User: What is the target, and where is its binding site?

Advisor: It is an HPF/RaiA family ribosome-associated protein from an Acidobacteriota bacterium. The site spans strands and adjoining loops, with valines bordered by charged residues.

User: The target sequence is: MIEFQLNALTGHDPDLGRRFEREIVEAAGKAGRLGRAVCRIEAEGPDADAPDRARVVLVERDAVIEWTVALPAVPGDVARAARRALAGRRQLGERRRPTRTGLDRRRS

The starting 92-residue minibinder is: QSLEELRREYRRNQRRERDVLREYRETGDESGVREFLRQHADLVLRLFGSDDPSIRALVPEVFDFRMDVFPRFRRLRRRRRRRRRRRRRRRQ

Modelled complex:
Amino acid sequence: MIEFQLNALTGHDPDLGRRFEREIVEAAGKAGRLGRAVCRIEAEGPDADAPDRARVVLVERDAVIEWTVALPAVPGDVARAARRALAGRRQLGERRRPTRTGLDRRRS
Amino acid sequence: QSLEELRREYRRNQRRERDVLREYRETGDESGVREFLRQHADLVLRLFGSDDPSIRALVPEVFDFRMDVFPRFRRLRRRRRRRRRRRRRRRQ
Repeated sequence: MIEFQLNALTGHDPDLGRRFEREIVEAAGKAGRLGRAVCRIEAEGPDADAPDRARVVLVERDAVIEWTVALPAVPGDVARAARRALAGRRQLGERRRPTRTGLDRRRS
Repeated sequence: QSLEELRREYRRNQRRERDVLREYRETGDESGVREFLRQHADLVLRLFGSDDPSIRALVPEVFDFRMDVFPRFRRLRRRRRRRRRRRRRRRQ
């Protein structure tokens, strides 16, 4: 149920772009995030032709979750970062515990 | 940006939806719908980022509207692809 509004990685490395999308969807599913969301994947760095990080912004009805992945990324790093970011989101769910734990700022 | 200004922007975007989808239906060019979806996602992010609780309270409504546009666009795209396939078969 995630709409990928922007995936800048597909212009640089289509396989990596698809992997980011797959790993984000999988991590959201494992975290029990069944609601609708819109996601942006941006490529950042001092050289536009050779980005050194990806910034992911996931927007849900009640939250914005943001994290970064260093580039070039190995497949395990993409999955691990998404799982960490989206698991912390469950700890801050307003229905269960509206707290500021710091984990959802994606530092783990 | 004031709460009144943001409400006006949202209402204007609600009115624009029909025109944007109609233009896609007529031309097949997805760029207008994609830009509309982007602009509305940007609006949601601006609402989330506000320090004003009254502005943040708009988020659920504006988010729900944004997410409802995409299924409508997807339905139109599917219909259009079916019509194009039928026309190609008749020419062959």

How are its substitutions judged?

Advisor: Structures and outcomes alike come from computer prediction, with nothing measured in an assay. The binder meets the target with its second and third helices. Each step alters the incumbent, the best design so far, and is compared with it.

User: Binder Asp64 forms salt bridges with target Arg36 and Arg61, while Phe70 rests against target Glu3. Good or bad for binding: Asp64Ile with Phe70Tyr?

Advisor: Very bad, in the prediction, and no reliable pose emerges. Losing the salt bridges is a plausible cause, though the tyrosine may contribute.

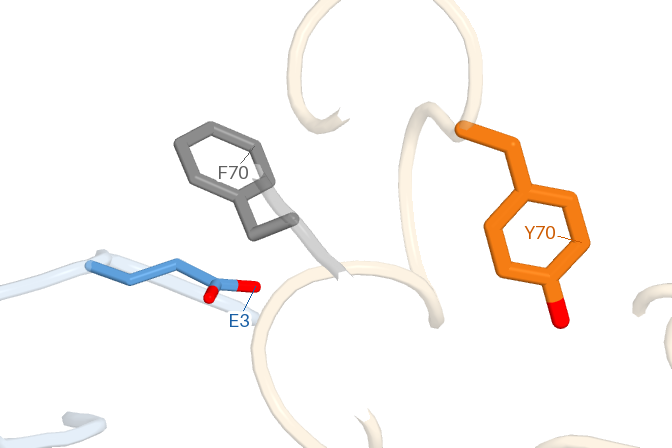
Phe70Tyr near target Glu3, overlaid on the incumbent's pose, with the old side chain gray, the new orange and target residues blue. In every panel, a dashed line is a polar contact in that particular model; the discussion ignores those that don't recur across predictions.

User: Binder Ala41 grazes target Arg40, and Gln92 has no steady partner. Would Ala41Phe with Gln92Ser strengthen the grip?

Advisor: Yes, predicted binding strengthens, making this the incumbent. Phe41 reaches target Gln5, Val38, Arg40, Val57 and Val59, while Ser92 stays unengaged. The ring probably fills space over the valines, though its effect is not isolated.

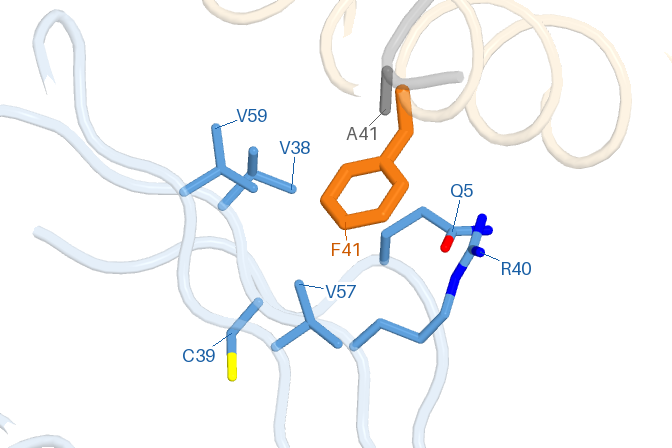
Ala41Phe among target Gln5, Val38, Arg40, Val57 and Val59.

User: Binder Leu45, Phe48 and Phe63 surround target Val59, and Met67 touches target Arg36, Ala37 and Val38. Where does a variant with Leu45Phe, Phe48Tyr, Phe63Tyr and Met67Ser stand?

Advisor: Far behind the incumbent in predicted binding, without a dependable pose. Extra bulk and hydroxyl groups may suit this nonpolar patch poorly.

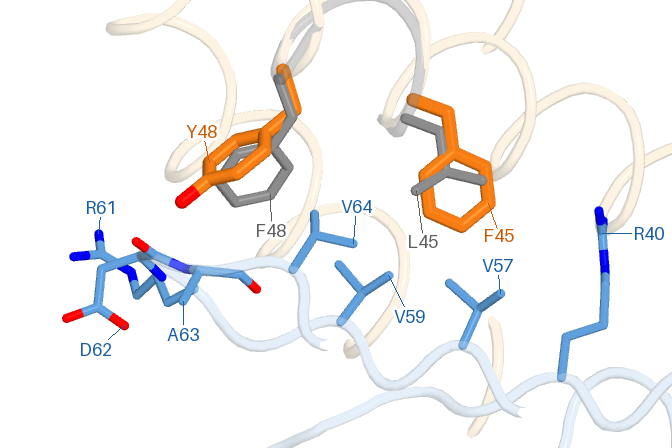
Phe48Tyr and Leu45Phe overlaid near target Val57, Val59 and Val64.

User: Binder Phe41, Phe48 and Phe63 all touch target Val59, and Asp42 pairs with target Arg40. Do Phe41Met, Asp42Pro, Phe48Leu and Phe63Leu reduce affinity?

Advisor: Yes, predicted affinity falls sharply, and placement becomes uncertain. Proline may distort the second helix, while three rings and a charge disappear.

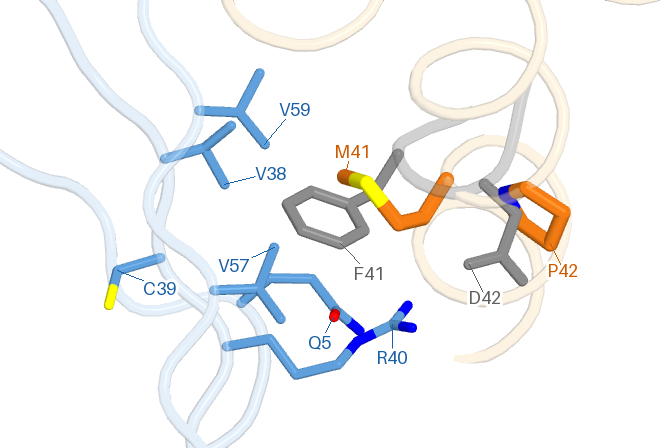
Phe41Met and Asp42Pro overlaid near target Val38, Arg40 and Val59.

User: All four binder residues here contact the target's valines. Would Phe41Tyr, Leu45Val, Phe48Tyr and Phe63Val help or hurt?

Advisor: Hurt badly, by the prediction, with no trustworthy pose. The new valines may be too short, and tyrosine hydroxyls can be costly to bury.

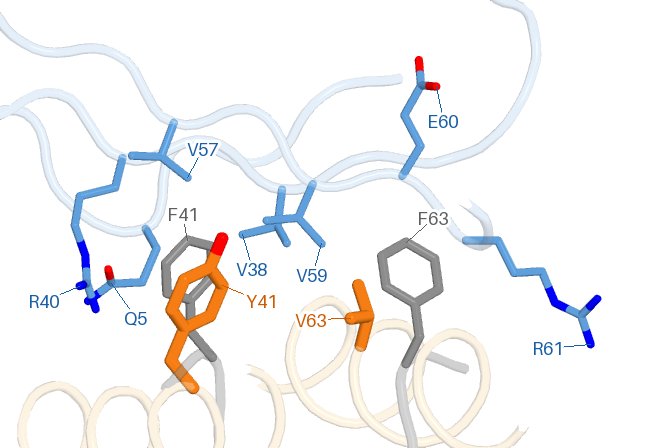
Phe41Tyr and Phe63Val overlaid near target Val38, Val59 and Arg61.

User: Binder Phe41, Phe48 and Phe63 share target Val59, while Phe70 meets target Glu3. Good or bad: Phe41Tyr, Phe48Val, Phe63Val and Phe70Leu?

Advisor: Very bad for computed binding, leaving the arrangement unresolved. Shrinking three rings to aliphatic side chains probably sacrifices too much packing.

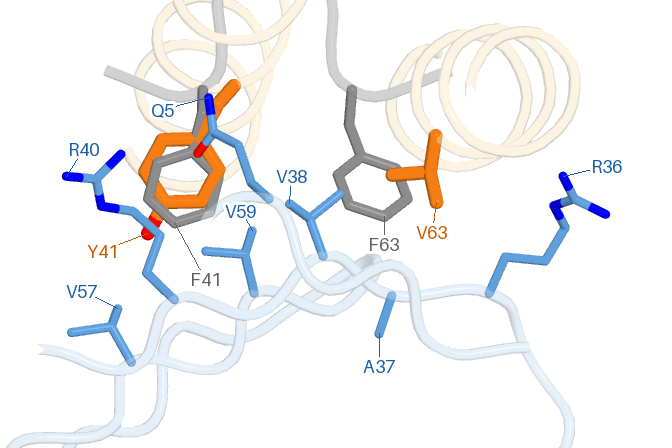
Phe41Tyr and Phe63Val with target Arg36, Val38, Arg40 and Val59.

User: Binder Pro60 brushes target Arg61, and Phe70 lies against target Glu3. Would Pro60Trp with Phe70Arg tighten the grip?

Advisor: No, the modelled grip weakens greatly, with no convincing pose. Arginine could in principle pair with target Glu3, but losing the ring or accommodating tryptophan may cost more.

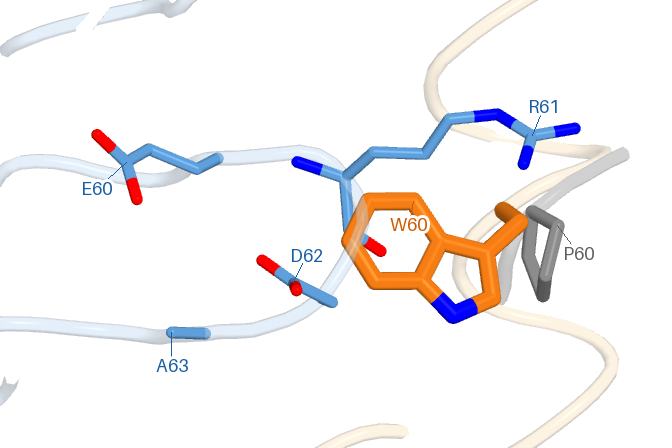
Pro60Trp overlaid near target Glu60, Arg61 and Asp62.

User: Binder Glu4 makes no lasting contact, and Arg38 leans on target Gln5. Where does Glu4Ala with Arg38Ser stand?

Advisor: Far behind in the prediction, and the binder cannot be placed reliably. The old contacts hardly explain so large a drop.

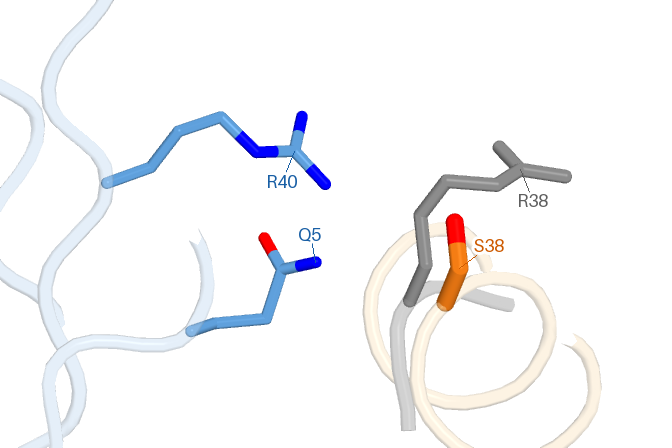
Arg38Ser overlaid near target Gln5 and Arg40.

User: Binder Arg38 and Phe70 touch target Gln5 and Glu3 respectively, while Leu45 and Phe48 cover target Val59 and Val64. Do Arg38Leu, Leu45Lys, Phe48Tyr and Phe70Ile lower affinity?

Advisor: Yes, expected affinity drops steeply, and the pose is doubtful. A charged lysine facing valines is one likely problem.

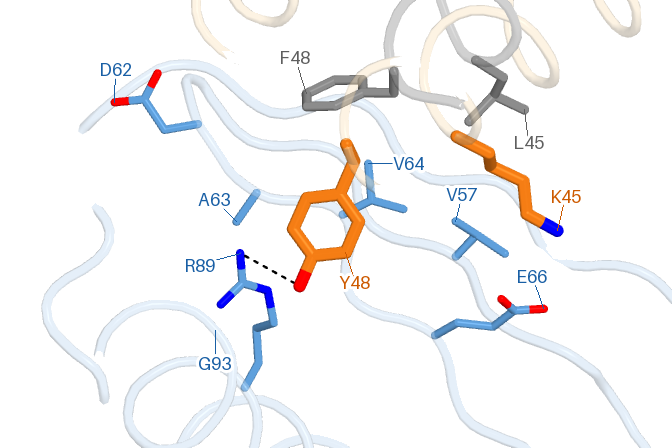
Phe48Tyr and Leu45Lys with target Val57, Asp62 and Val64.

User: Binder Pro60 skims target Arg61, and Phe63 contacts target Arg36, Val59, Glu60 and Arg61. Would Pro60Glu with Phe63Leu help or hurt?

Advisor: Hurt considerably, as modelled, with no settled pose. Leucine may not replace the ring's broad surface, or losing proline may alter the third helix.

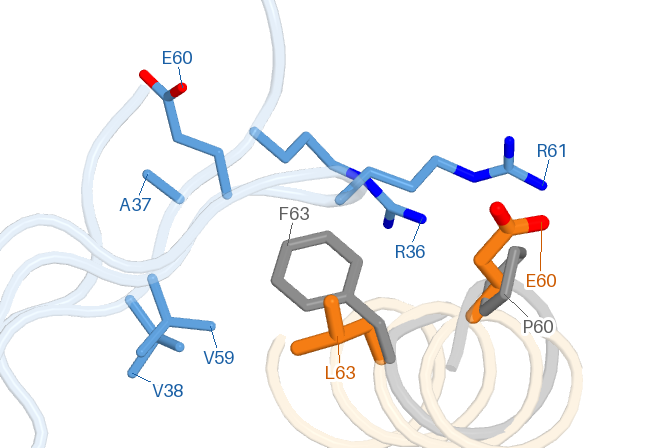
Phe63Leu and Pro60Glu overlaid near target Arg36, Val59 and Arg61.

User: Binder Phe48 covers target Val59 and Asp62 through Val64, Met67 covers target Arg36 through Val38, and Arg66 and Phe70 meet target Glu3. Good or bad: Phe48Lys, Arg66Lys, Met67Phe and Phe70Tyr?

Advisor: Very bad for predicted binding, without a credible pose. Putting charge on a largely nonpolar contact may hurt, but four substitutions obscure the cause.

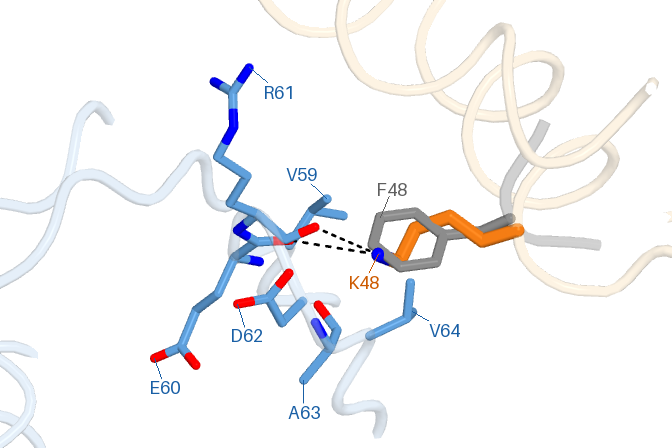
Phe48Lys with target Val59, Asp62, Ala63 and Val64.

User: Binder Asp42 pairs with target Arg40, and Asp64 with target Arg36 and Arg61. Would Asp42Tyr with Asp64Ser strengthen binding?

Advisor: No, computed binding is much weaker, and placement is unclear. Both acids are gone, suggesting that the target's arginines need countercharges.

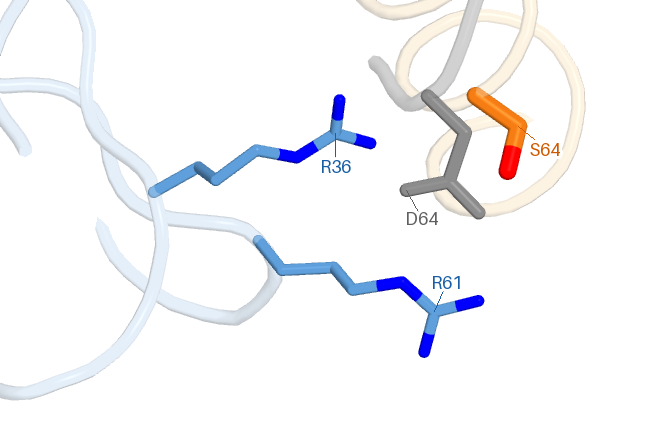
Asp64Ser overlaid near target Arg36 and Arg61.

User: Binder Asp64 bridges target Arg36 and Arg61, and Arg66 pairs with target Glu3. Where does Asp64Glu with Arg66Lys stand?

Advisor: Far behind in predicted binding. The pose shifts: Glu64 bridges only target Arg36, and Lys66 rests on target Gln5 and Val38 instead. Binder Arg38 loses target Gln5, and Leu45 loses target Val59. The charges are unchanged, so side-chain length and shape probably matter.

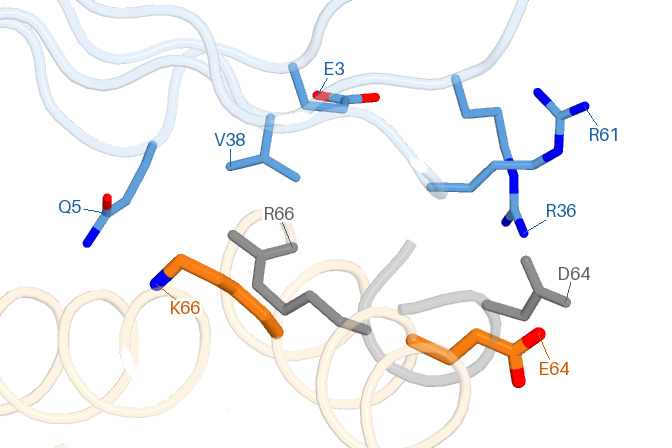
Arg66Lys and Asp64Glu with target Glu3, Gln5, Arg36, Val38 and Arg61.

User: Binder Asp42 bridges to target Arg40, and Leu45 touches target Val57, Val59 and Val64. Does Asp42Ser with Leu45Ile reduce affinity?

Advisor: Yes, modelled affinity decreases greatly. Ser42 has no stable partner, and Ile45 keeps only target Val59, which binder Phe48 loses. The missing salt bridge and thinner packing probably outweigh a new backbone hydrogen bond between binder Leu37 and target Gln5.

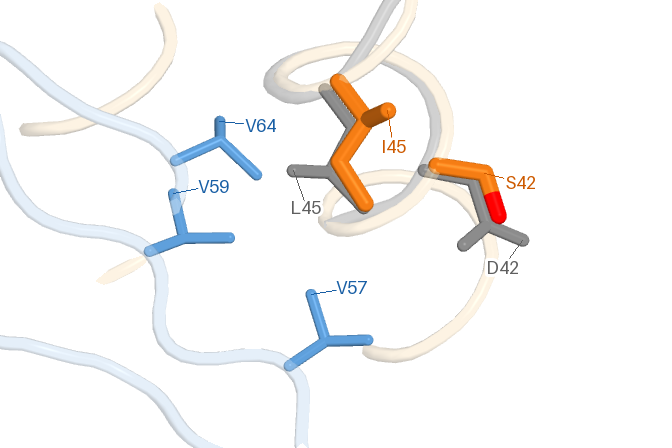
Leu45Ile and Asp42Ser near target Val57, Val59 and Val64, with the old binder overlaid on the new pose.

User: Binder Phe41 contacts target Gln5, Val38, Arg40, Val57 and Val59, while Arg74 has no regular partner. Would Phe41Ile with Arg74Met help or hurt?

Advisor: Help, according to the prediction, and this becomes the incumbent. Ile41 keeps target Gln5, Val38 and Arg40, and Met74 stays unengaged. Some packing is lost, but binder Leu37 and Arg38 gain backbone hydrogen bonds to target Gln5 and Arg40 respectively. A compact hydrophobe may seat the helix better, though Met74 could contribute indirectly.

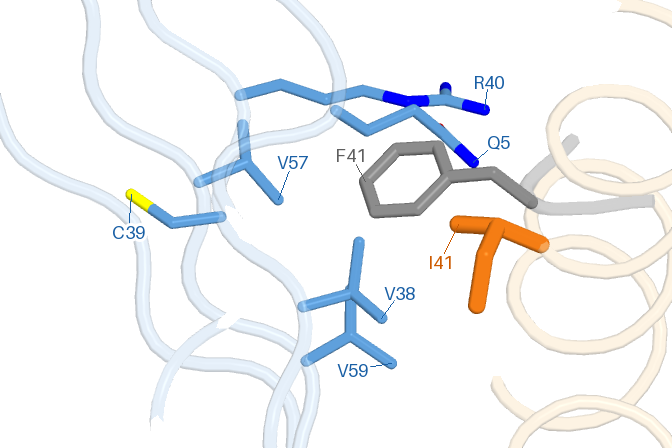
Phe41Ile among target Gln5, Val38, Arg40, Val57 and Val59.

User: Binder Asp42 still pairs with target Arg40, and Phe63 lies along target Val59, Glu60 and Arg61. Good or bad: Asp42Glu with Phe63Leu?

Advisor: Very bad for expected binding. Leu63 keeps those partners, but Glu42 only grazes target Arg40, and both new backbone hydrogen bonds vanish. The longer acid may fit poorly, although Phe63Leu also features in earlier losses.

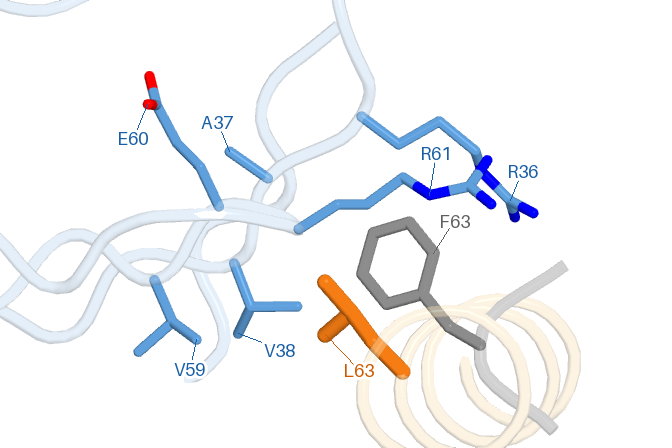
Phe63Leu with target Val59, Glu60 and Arg61.

User: Neither Gly49 nor Arg79 of the binder consistently touches the target. Would Gly49Ala with Arg79Glu strengthen the grip?

Advisor: No, predicted binding stays roughly where it is, so the incumbent remains. Neither new residue finds a steady partner, which probably explains the indifference.

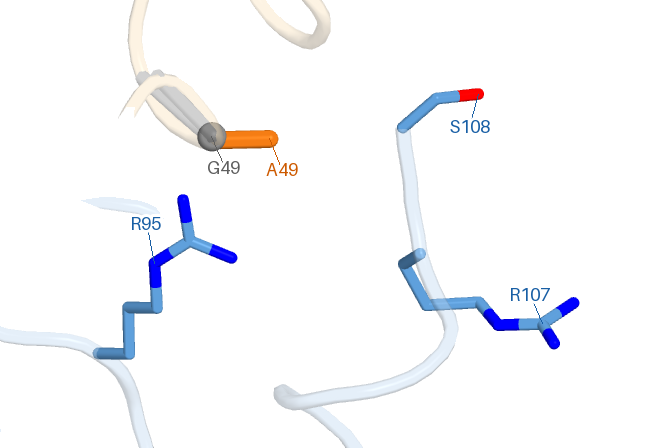
Gly49Ala with target Arg95, Arg107 and Ser108, the old binder overlaid on the new pose.

User: Binder Leu45 covers target Val59 and Val64, and Phe63 spans target Val59 through Arg61. Where does Leu45Trp with Phe63Lys stand?

Advisor: Far behind, as computed, with no reliable pose. Tryptophan may crowd the valines, and lysine brings positive charge near target Arg61.

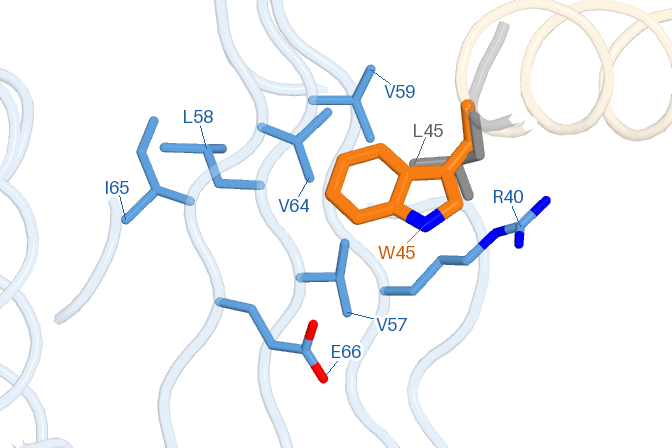
Leu45Trp overlaid near target Val57, Val59 and Val64.

User: Binder Arg38 touches target Gln5 and has a backbone hydrogen bond to target Arg40. Binder Ser31, His40 and Pro71 lack steady contacts. Do Ser31Thr, Arg38Ser, His40Thr and Pro71Glu reduce affinity?

Advisor: No, predicted affinity increases, giving a new incumbent. Glu71 forms a salt bridge with target Arg36, Ser38 only brushes its former partners, and neither threonine engages. Binder Ile41 trades target Gln5 and Arg40 for Val59, and binder Phe63 regains target Arg36. The added salt bridge may drive the gain, but it is not isolated. Arg38Ser also appears in an earlier loss, so its own effect is unclear.

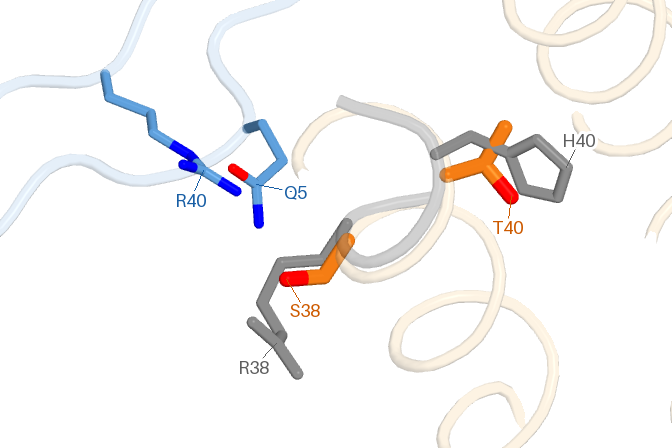
Arg38Ser and His40Thr near target Gln5 and Arg40, with the old binder overlaid on the new pose.

User: Which design is best overall?

Advisor: This incumbent, which has a confidently modelled interface and is predicted to bind far better than the start. It carries Ser31Thr, Arg38Ser, His40Thr, Ala41Ile, Pro71Glu, Arg74Met and Gln92Ser.

Its sequence is: QSLEELRREYRRNQRRERDVLREYRETGDETGVREFLSQTIDLVLRLFGSDDPSIRALVPEVFDFRMDVFERFMRLRRRRRRRRRRRRRRRS

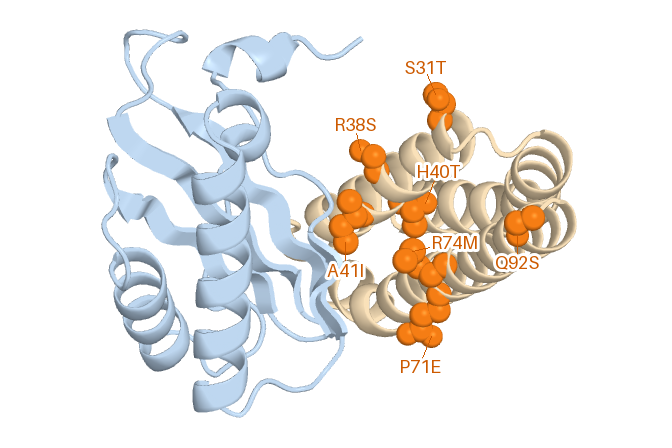
The final complex, with the target pale blue, the binder pale orange and side chains that differ from the start as orange spheres.

User: What does this target want from a binder?

Advisor: The predictions favor a hydrophobic center, with binder Ile41, Leu45, Phe48, Phe63 and Met67 covering target Val38, Val59 and Val64. Position 41 appears to prefer a hydrophobe larger than alanine, and binder Phe70 extends the packing to target Met1 and Glu3.

Around that center they favor complementary charges: binder Asp42 against target Arg40, Asp64 against target Arg36 and Arg61, Asp68 and Glu71 against target Arg36, and Arg66 against target Glu3.

They disfavor variants that put charges or hydroxyls in the center, shrink binder Phe48 or Phe63, reshape Leu45, or remove or lengthen Asp42 or Asp64. Because every step combines substitutions, these preferences for individual positions remain inferences.